Q: A glycine sits within one of the target's helices, with no side chain to cover its backbone, between a patch of leucines and a cluster of charged residues. That site belongs to a Mycobacterium hydroxylase, and the binder is a 90-residue minibinder.

The target sequence: MTAPKSPAPPAATSEQLTDSVSSGVSADHPGVNELFALLAYGEVAAFYRLTDEARMAPNLRGRINMASMAAAEMNHYEVLRDSLERRGVDVVPAMTKYASALENYHRG

The starting binder: MSARRRRKRRELERLIRDAQREVEDRLRSRDADDPEIYEILELIRKMLAGIAELARDADDPEELRELRRMAAELIRARDELWRFRRARRQ

Predicted starting complex, target first:
Amino acid sequence: MTAPKSPAPPAATSEQLTDSVSSGVSADHPGVNELFALLAYGEVAAFYRLTDEARMAPNLRGRINMASMAAAEMNHYEVLRDSLERRGVDVVPAMTKYASALENYHRG
Amino acid sequence: MSARRRRKRRELERLIRDAQREVEDRLRSRDADDPEIYEILELIRKMLAGIAELARDADDPEELRELRRMAAELIRARDELWRFRRARRQ
Repeated sequence: MTAPKSPAPPAATSEQLTDSVSSGVSADHPGVNELFALLAYGEVAAFYRLTDEARMAPNLRGRINMASMAAAEMNHYEVLRDSLERRGVDVVPAMTKYASALENYHRG
Repeated sequence: MSARRRRKRRELERLIRDAQREVEDRLRSRDADDPEIYEILELIRKMLAGIAELARDADDPEELRELRRMAAELIRARDELWRFRRARRQ
């Protein structure tokens, strides 16, 4: 599993620049920010779960394996954080809203 | 939105259903130490990355809502596997 290398830069064409048809439809930070925050929360949650498993591993090899998986989750989080920061969004407040919603969904 | 994006989204929906089925099978089998659980977790991670790729270019609110729903389902399935595995390792 590698970090996504897919460059999804806004096209260098003028098509992205013409989505000012309606100010309410601007794509600056709508649901993309919310989705990235949800995904970022998921990566951090995965990290904590794997570190808990690493702490309880019965031997050093198991501990290292879980830590390695946890590091991969943080790498994915960093990609999402960087994407949000490029859009002017502080990832931590954004994730906090989704962490609360996800906990309620899981308990439902 | 291009046909390429539509095909990728349909593929993700199919993979999500398969992953949910695999999660249910593993929970039913009660084998928390099965190494295939980590393969399912890795598959879920790849699908979440694919959702992020689609979201990066999306500007349609309905598409973003669907991507968010797919991501939440995958995160829920992943968390159920982790909870199941932790209960067995006590």

How do they meet?

A: Every structure and binding outcome here is predicted, and none is measured. The binder's second and third helices lie across the target, covering its Leu35, Leu38 and Leu39. Binder Arg78 hydrogen-bonds to the backbone of that glycine, Gly42, while other binder arginines pair with target Glu34, Asp52, Glu53 and Glu73.

Q: The first round edits the binder with R45Q. What's the predicted effect on binding?

A: Neutral. Binder Arg45 forms a salt bridge with target Glu73 and rests against His76. Glutamine hydrogen-bonds to both, and to target Glu43, in a shifted pose. Those bonds may compensate for the lost charge pair. The starting design remains the running best.

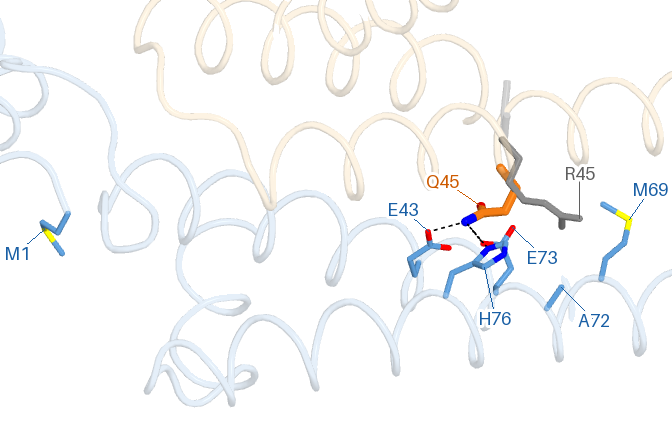
R45Q near target Glu43, Glu73 and His76, with the old side chain gray, the new one orange and target residues blue. Dashes in these pictures mark polar contacts in a single prediction; the discussion ignores those that don't recur across predictions.

Q: Does binding survive E42R+L64A intact?

A: Yes, it is predicted to stay about the same, and neither edit is kept. Binder position 42 has no stable contact either way. Binder Leu64 covers target Gly31 and Val32, whereas alanine only grazes Val32. The pose shifts, losing some contacts and gaining others, which may even things out.

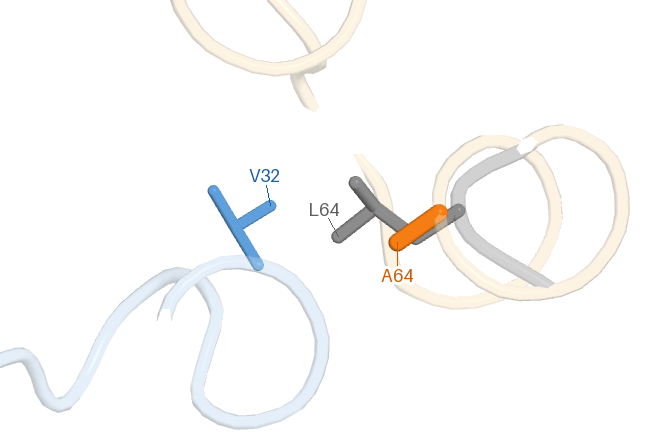
L64A beside target Val32, with the old binder superimposed on the new pose.

Q: Does the I51L variant lose affinity?

A: No, predicted affinity is preserved. Binder Ile51 leans on target Leu35, and leucine gives up that contact, so it seems dispensable here. The running best is unchanged.

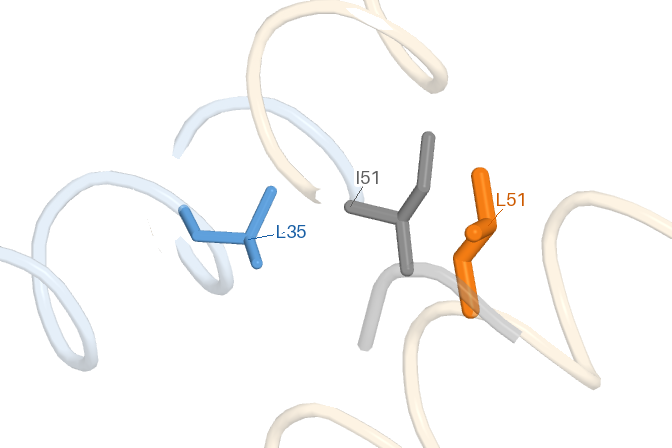
I51L beside target Leu35.

Q: Can D79W be regarded as beneficial?

A: No, it is predicted to be detrimental and is dropped. Binder Asp79 only brushes target Arg49, and the variant cannot be placed reliably. Added bulk or lost negative charge could be responsible, but the contacts don't settle it.

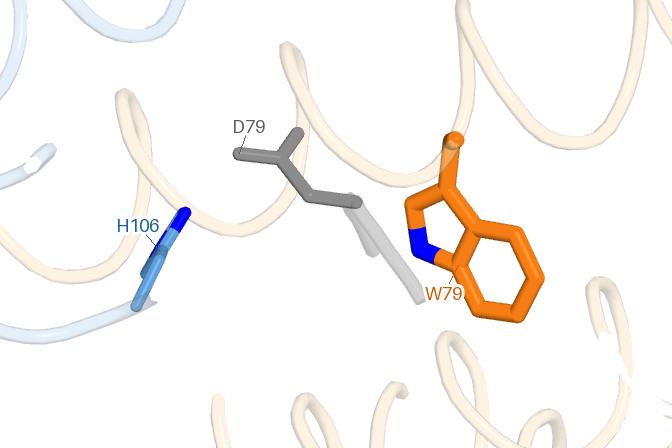
D79W with target His106, the variant overlaid on the earlier pose.

Q: Could E53D+A58G+R76Q give the binder a tighter hold?

A: No, a looser hold is expected, so all three are set aside. Binder Glu53 and Ala58 have no lasting target contacts, while Arg76 lies against target His106. The variant has no dependable pose, and the blame cannot be divided.

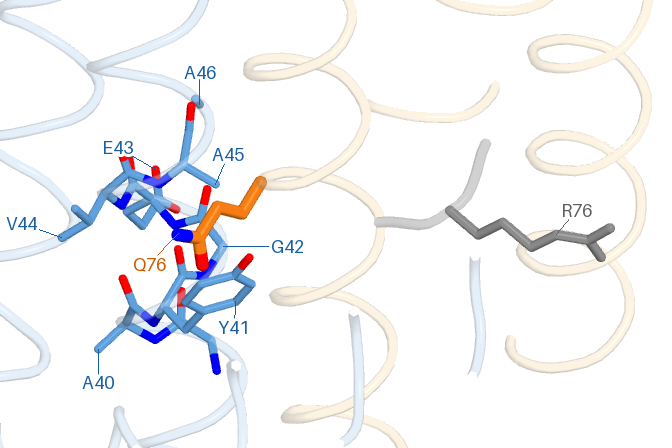
R76Q with target Leu39 through Ala46, the variant overlaid on the earlier pose.

Q: What's the effect of A55S+D57K+D59E?

A: Negative, by prediction, and the running best stands. Binder Ala55 sits against target Leu35, binder Asp57 skims target Ala8, and the binder's loop residue Asp59 has no steady partner. Polar serine may suit the leucine patch poorly, but the variant's placement is uncertain and no edit is isolated.

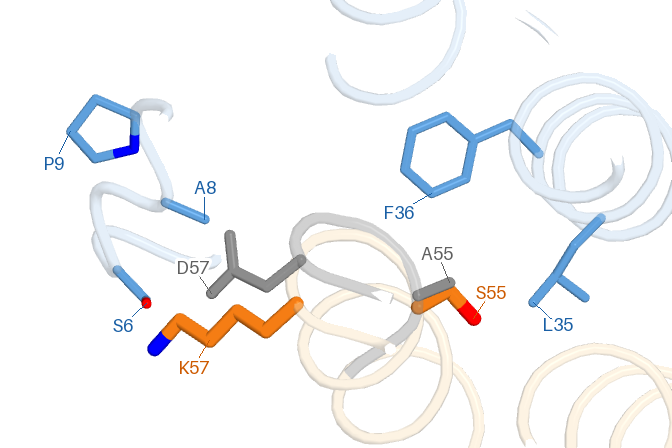
A55S and D57K near target Ala8, Leu35 and Phe36, overlaid on the earlier pose.

Q: Does binding come through R68Y intact?

A: Yes, and predicted binding improves greatly. Binder Arg68 forms a salt bridge with target Glu34, touches Leu35 and hydrogen-bonds to Tyr98. In a shifted pose, tyrosine keeps a hydrogen bond to Tyr98 and lies against target Val21, Glu34 and Leu35. A ring with a polar tip probably suits this partly greasy surface better than a flexible charged chain. This becomes the running best.

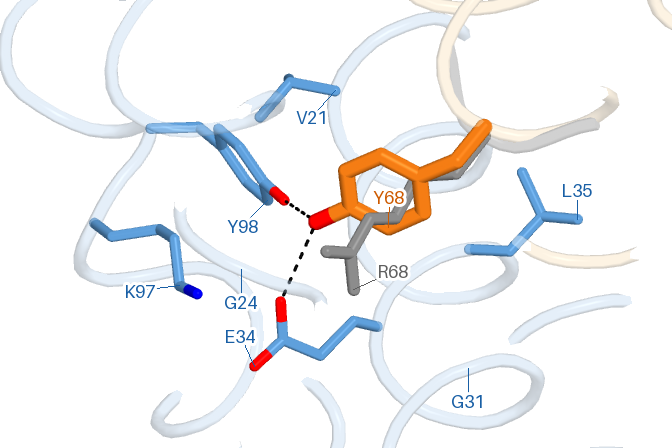
R68Y among target Val21, Glu34, Leu35 and Tyr98, with the old binder superimposed on the new pose.

Q: Does adding A52S+W82L cost affinity?

A: No, it gains predicted affinity, and both edits carry forward. Binder position 52 stays in light contact with target Phe36 and Leu39, with serine also grazing Leu80. Binder Trp82 contacts target Ala46, Arg49 and Tyr105, whereas leucine settles against Arg49, Leu50 and Glu53. Elsewhere, binder Leu41 gains target Met69 and binder Ile75 gains target Gly42. The smaller side chain may let the helices seat more closely, though neither edit can claim the credit alone.

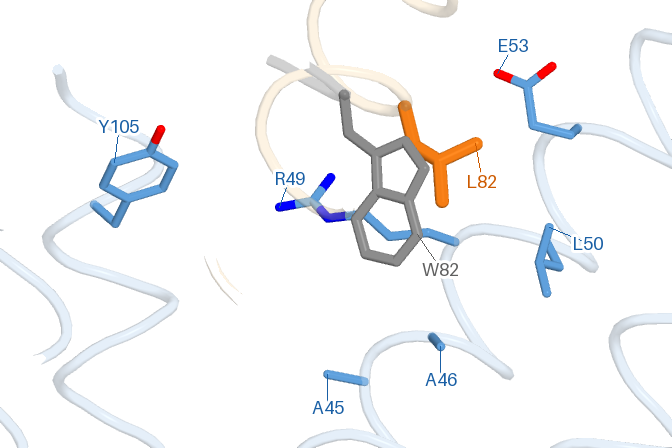
W82L among target Ala46, Arg49, Leu50, Glu53 and Tyr105.

Q: Is R78V beneficial for engaging the target?

A: No, it is computed to be severely detrimental, so arginine stays. In the running best, binder Arg78 hydrogen-bonds to the backbone of target Gly42, rests on Ala46 and pairs with Glu73. Valine has neither the reach nor the polar tip for that, which may explain why no reliable pose emerges.

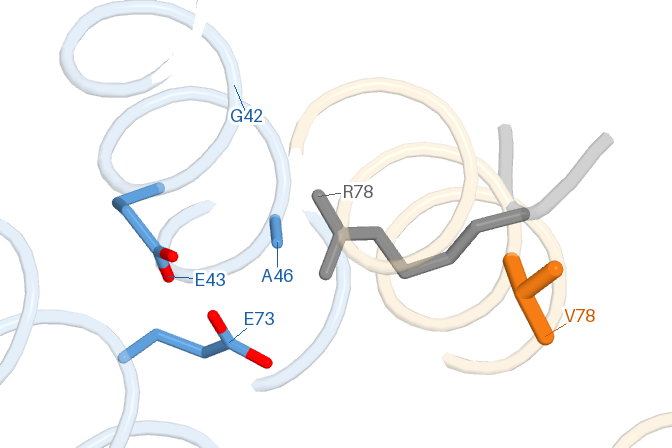
R78V near target Gly42, Ala46 and Glu73, overlaid on the earlier pose.

Q: Could A72G+R76Y+R83M tighten the hold?

A: No, the modelled hold stays similar, and none is kept. Binder position 72 is marginal with either residue. Tyrosine at 76 turns glancing contacts into packing against target Leu102 and Tyr105, while methionine at 83 retains target Arg49 but loses His106. Gains and losses may cancel.

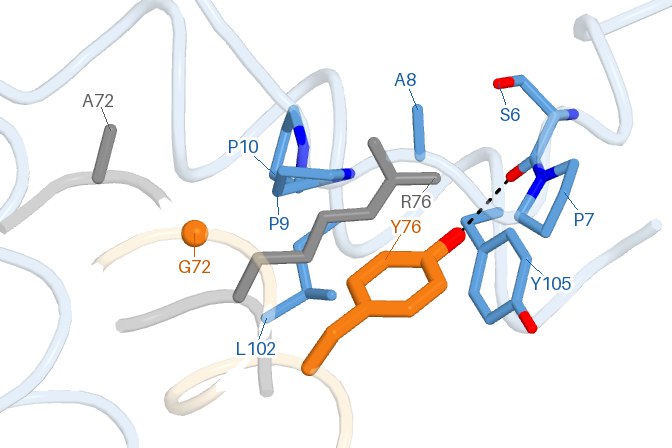
R76Y and A72G with target Ser6 through Pro10, Leu102 and Tyr105.

Q: What does L48Q+I75L+L82F do to binding?

A: Negative, in the prediction, so the running best holds. Each position keeps its target partners: Leu39 for binder 48, Leu38 and Gly42 for 75, and Arg49, Leu50 and Glu53 for 82. The contacts therefore don't explain the loss, although polar glutamine against a leucine is one plausible cost.

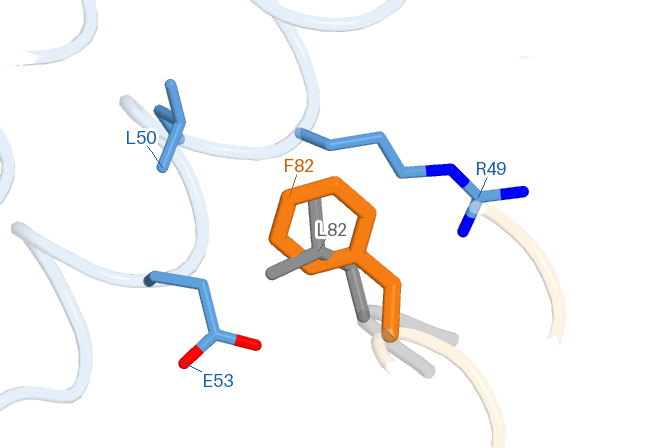
L82F against target Arg49, Leu50 and Glu53.

Q: Does binding survive I75F+R78H intact?

A: No, it is predicted to weaken sharply, and the pair is discarded. Binder Ile75 fits against target Leu38 and Gly42, where phenylalanine may be too bulky. Histidine at 78 probably cannot span target Gly42 and Glu73 as arginine does. Without a trustworthy pose, both ideas remain inferences.

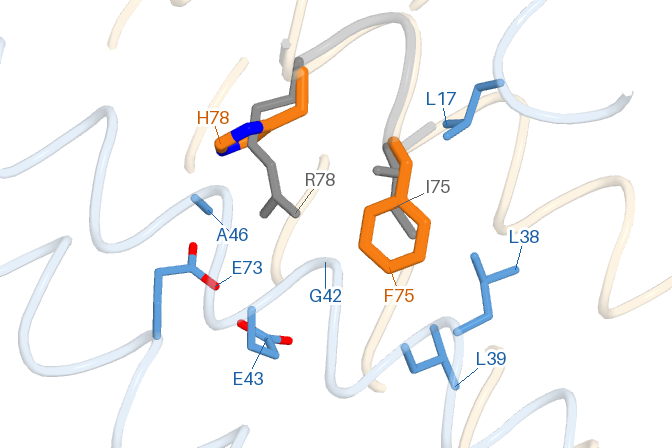
I75F and R78H near target Leu38, Gly42 and Glu73, overlaid on the earlier pose.

Q: Does the R78N+R83W variant lose affinity?

A: Yes, much of the predicted affinity is lost, and neither edit stays. Binder Arg83 lies against target Arg49 and His106 beforehand, but the variant has no convincing placement. Tryptophan may contribute, yet the earlier valine result suggests that losing binder Arg78 and its bond to target Gly42 could be enough.

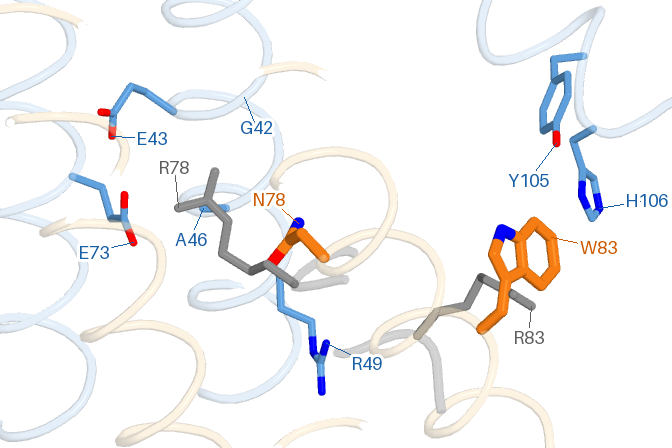
R83W and R78N with target Gly42, Arg49, Glu73 and His106.

Q: Can A49R+A55G+R83E be regarded as beneficial?

A: Yes, it is predicted to be beneficial, and all three join the running best. Glutamate at binder 83 forms a salt bridge with target Arg49, replacing a positive charge beside another positive charge. The binder's own new Arg49 reaches target His76, where alanine has no steady contact. Glycine at 55 loosens contact with target Leu35 and Phe36, and binder Arg78 loses its bridge to target Glu73. The charge reversal is an appealing explanation, but this round doesn't isolate it.

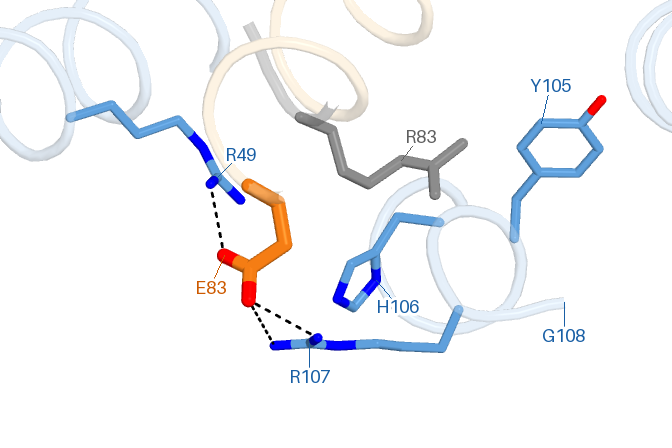
R83E near target Arg49, Tyr105 and His106.

Q: Could Y38V+R86H give a tighter hold?

A: No, the expected hold is similar, and the running best stays. Binder Tyr38 covers target Asn65 and Met69, while valine touches Met66 instead, apparently a fair exchange. Binder position 86 only skims target Asp52 as arginine, and histidine adds just faint contacts with target Glu53 and Met56.

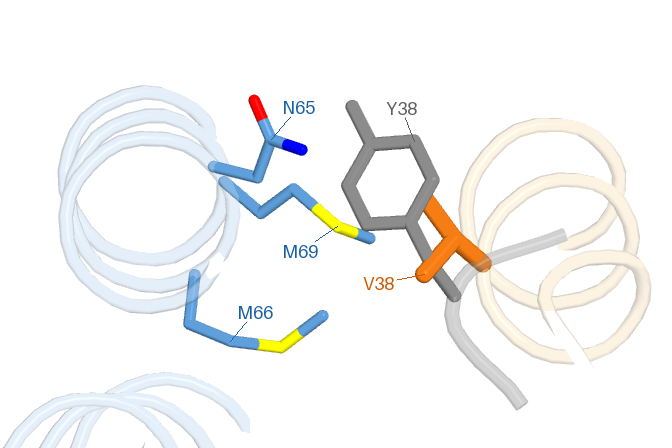
Y38V beside target Asn65, Met66 and Met69.

Q: What's the effect of S52K+D79K+R89V on binding?

A: Negative, as computed, so none is adopted. Lysine at binder 52 trades a hydrogen bond to target His76 for packing against Phe36, Leu39 and Leu80. Lysine at 79 puts a like charge beside target Arg49, where aspartate makes a salt bridge. Valine at 89 gives up a bridge to target Glu53, and the pose shifts. The broken charge pairs are likely contributors, though their shares are unknown.

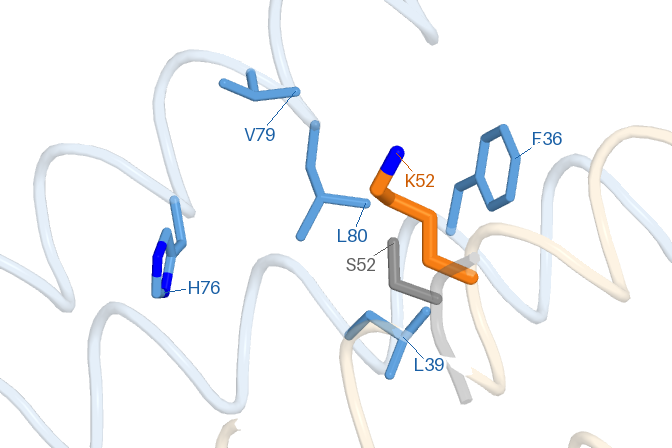
S52K among target Phe36, Leu39, His76 and Leu80.

Q: Does binding stay intact with D59A+E83D+R86K?

A: Yes, predicted binding is intact but no better, so these edits are left out. Binder position 59 still lacks a steady partner, and aspartate at 83 preserves the bridge to target Arg49. Lysine at 86 pairs with target Asp52 and touches Met56, with no evident net benefit.

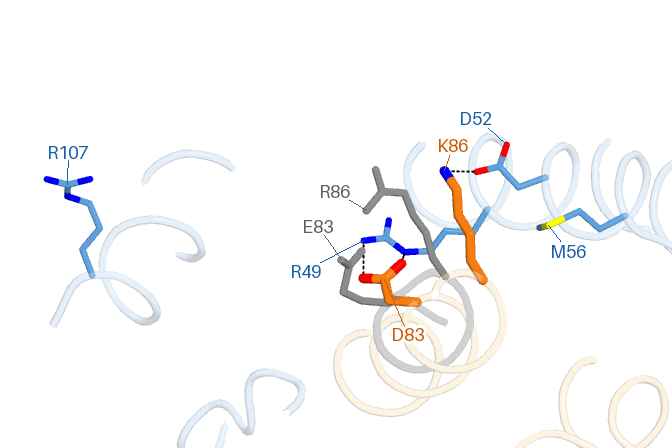
R86K and E83D near target Arg49, Asp52 and Met56.

Q: Which design comes out best overall?

A: The one carrying A49R+A52S+A55G+R68Y+W82L+R83E. It is predicted to bind far better than the start, with a confidently modelled interface.

Its sequence: MSARRRRKRRELERLIRDAQREVEDRLRSRDADDPEIYEILELIRKMLRGISELGRDADDPEELRELYRMAAELIRARDELLEFRRARRQ

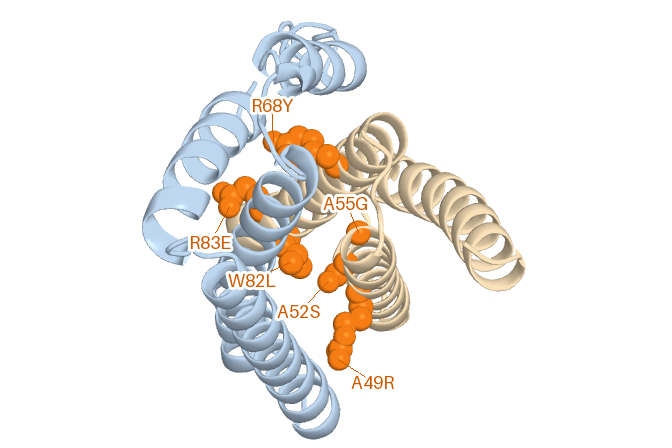
The whole final complex, with the target pale blue, the binder pale orange and side chains that differ from the start as orange spheres.

Q: What does this target want from a binder?

A: The predictions most clearly favor tyrosine at binder 68, against target Glu34 and Leu35, and arginine at binder 78, reaching the backbone of target Gly42. Single edits support both. Around them, binder Leu48, Leu67 and Ile75 supply nonpolar cover for the target's leucine patch.

With less certainty, since the edits come in groups, they favor serine at binder 52 and arginine at binder 49 near target His76, and leucine over an aromatic ring at binder 82. They also favor matched charges: acidic residues at binder 79 and 83 facing target Arg49, and arginines at binder 85 and 89 facing target Glu53.

The predictions argue most strongly against replacing binder Arg78. Bulk or positive charge at binder 79 also looks worth avoiding, as, more tentatively, do polar side chains at binder 48 and 55 against the target's leucines.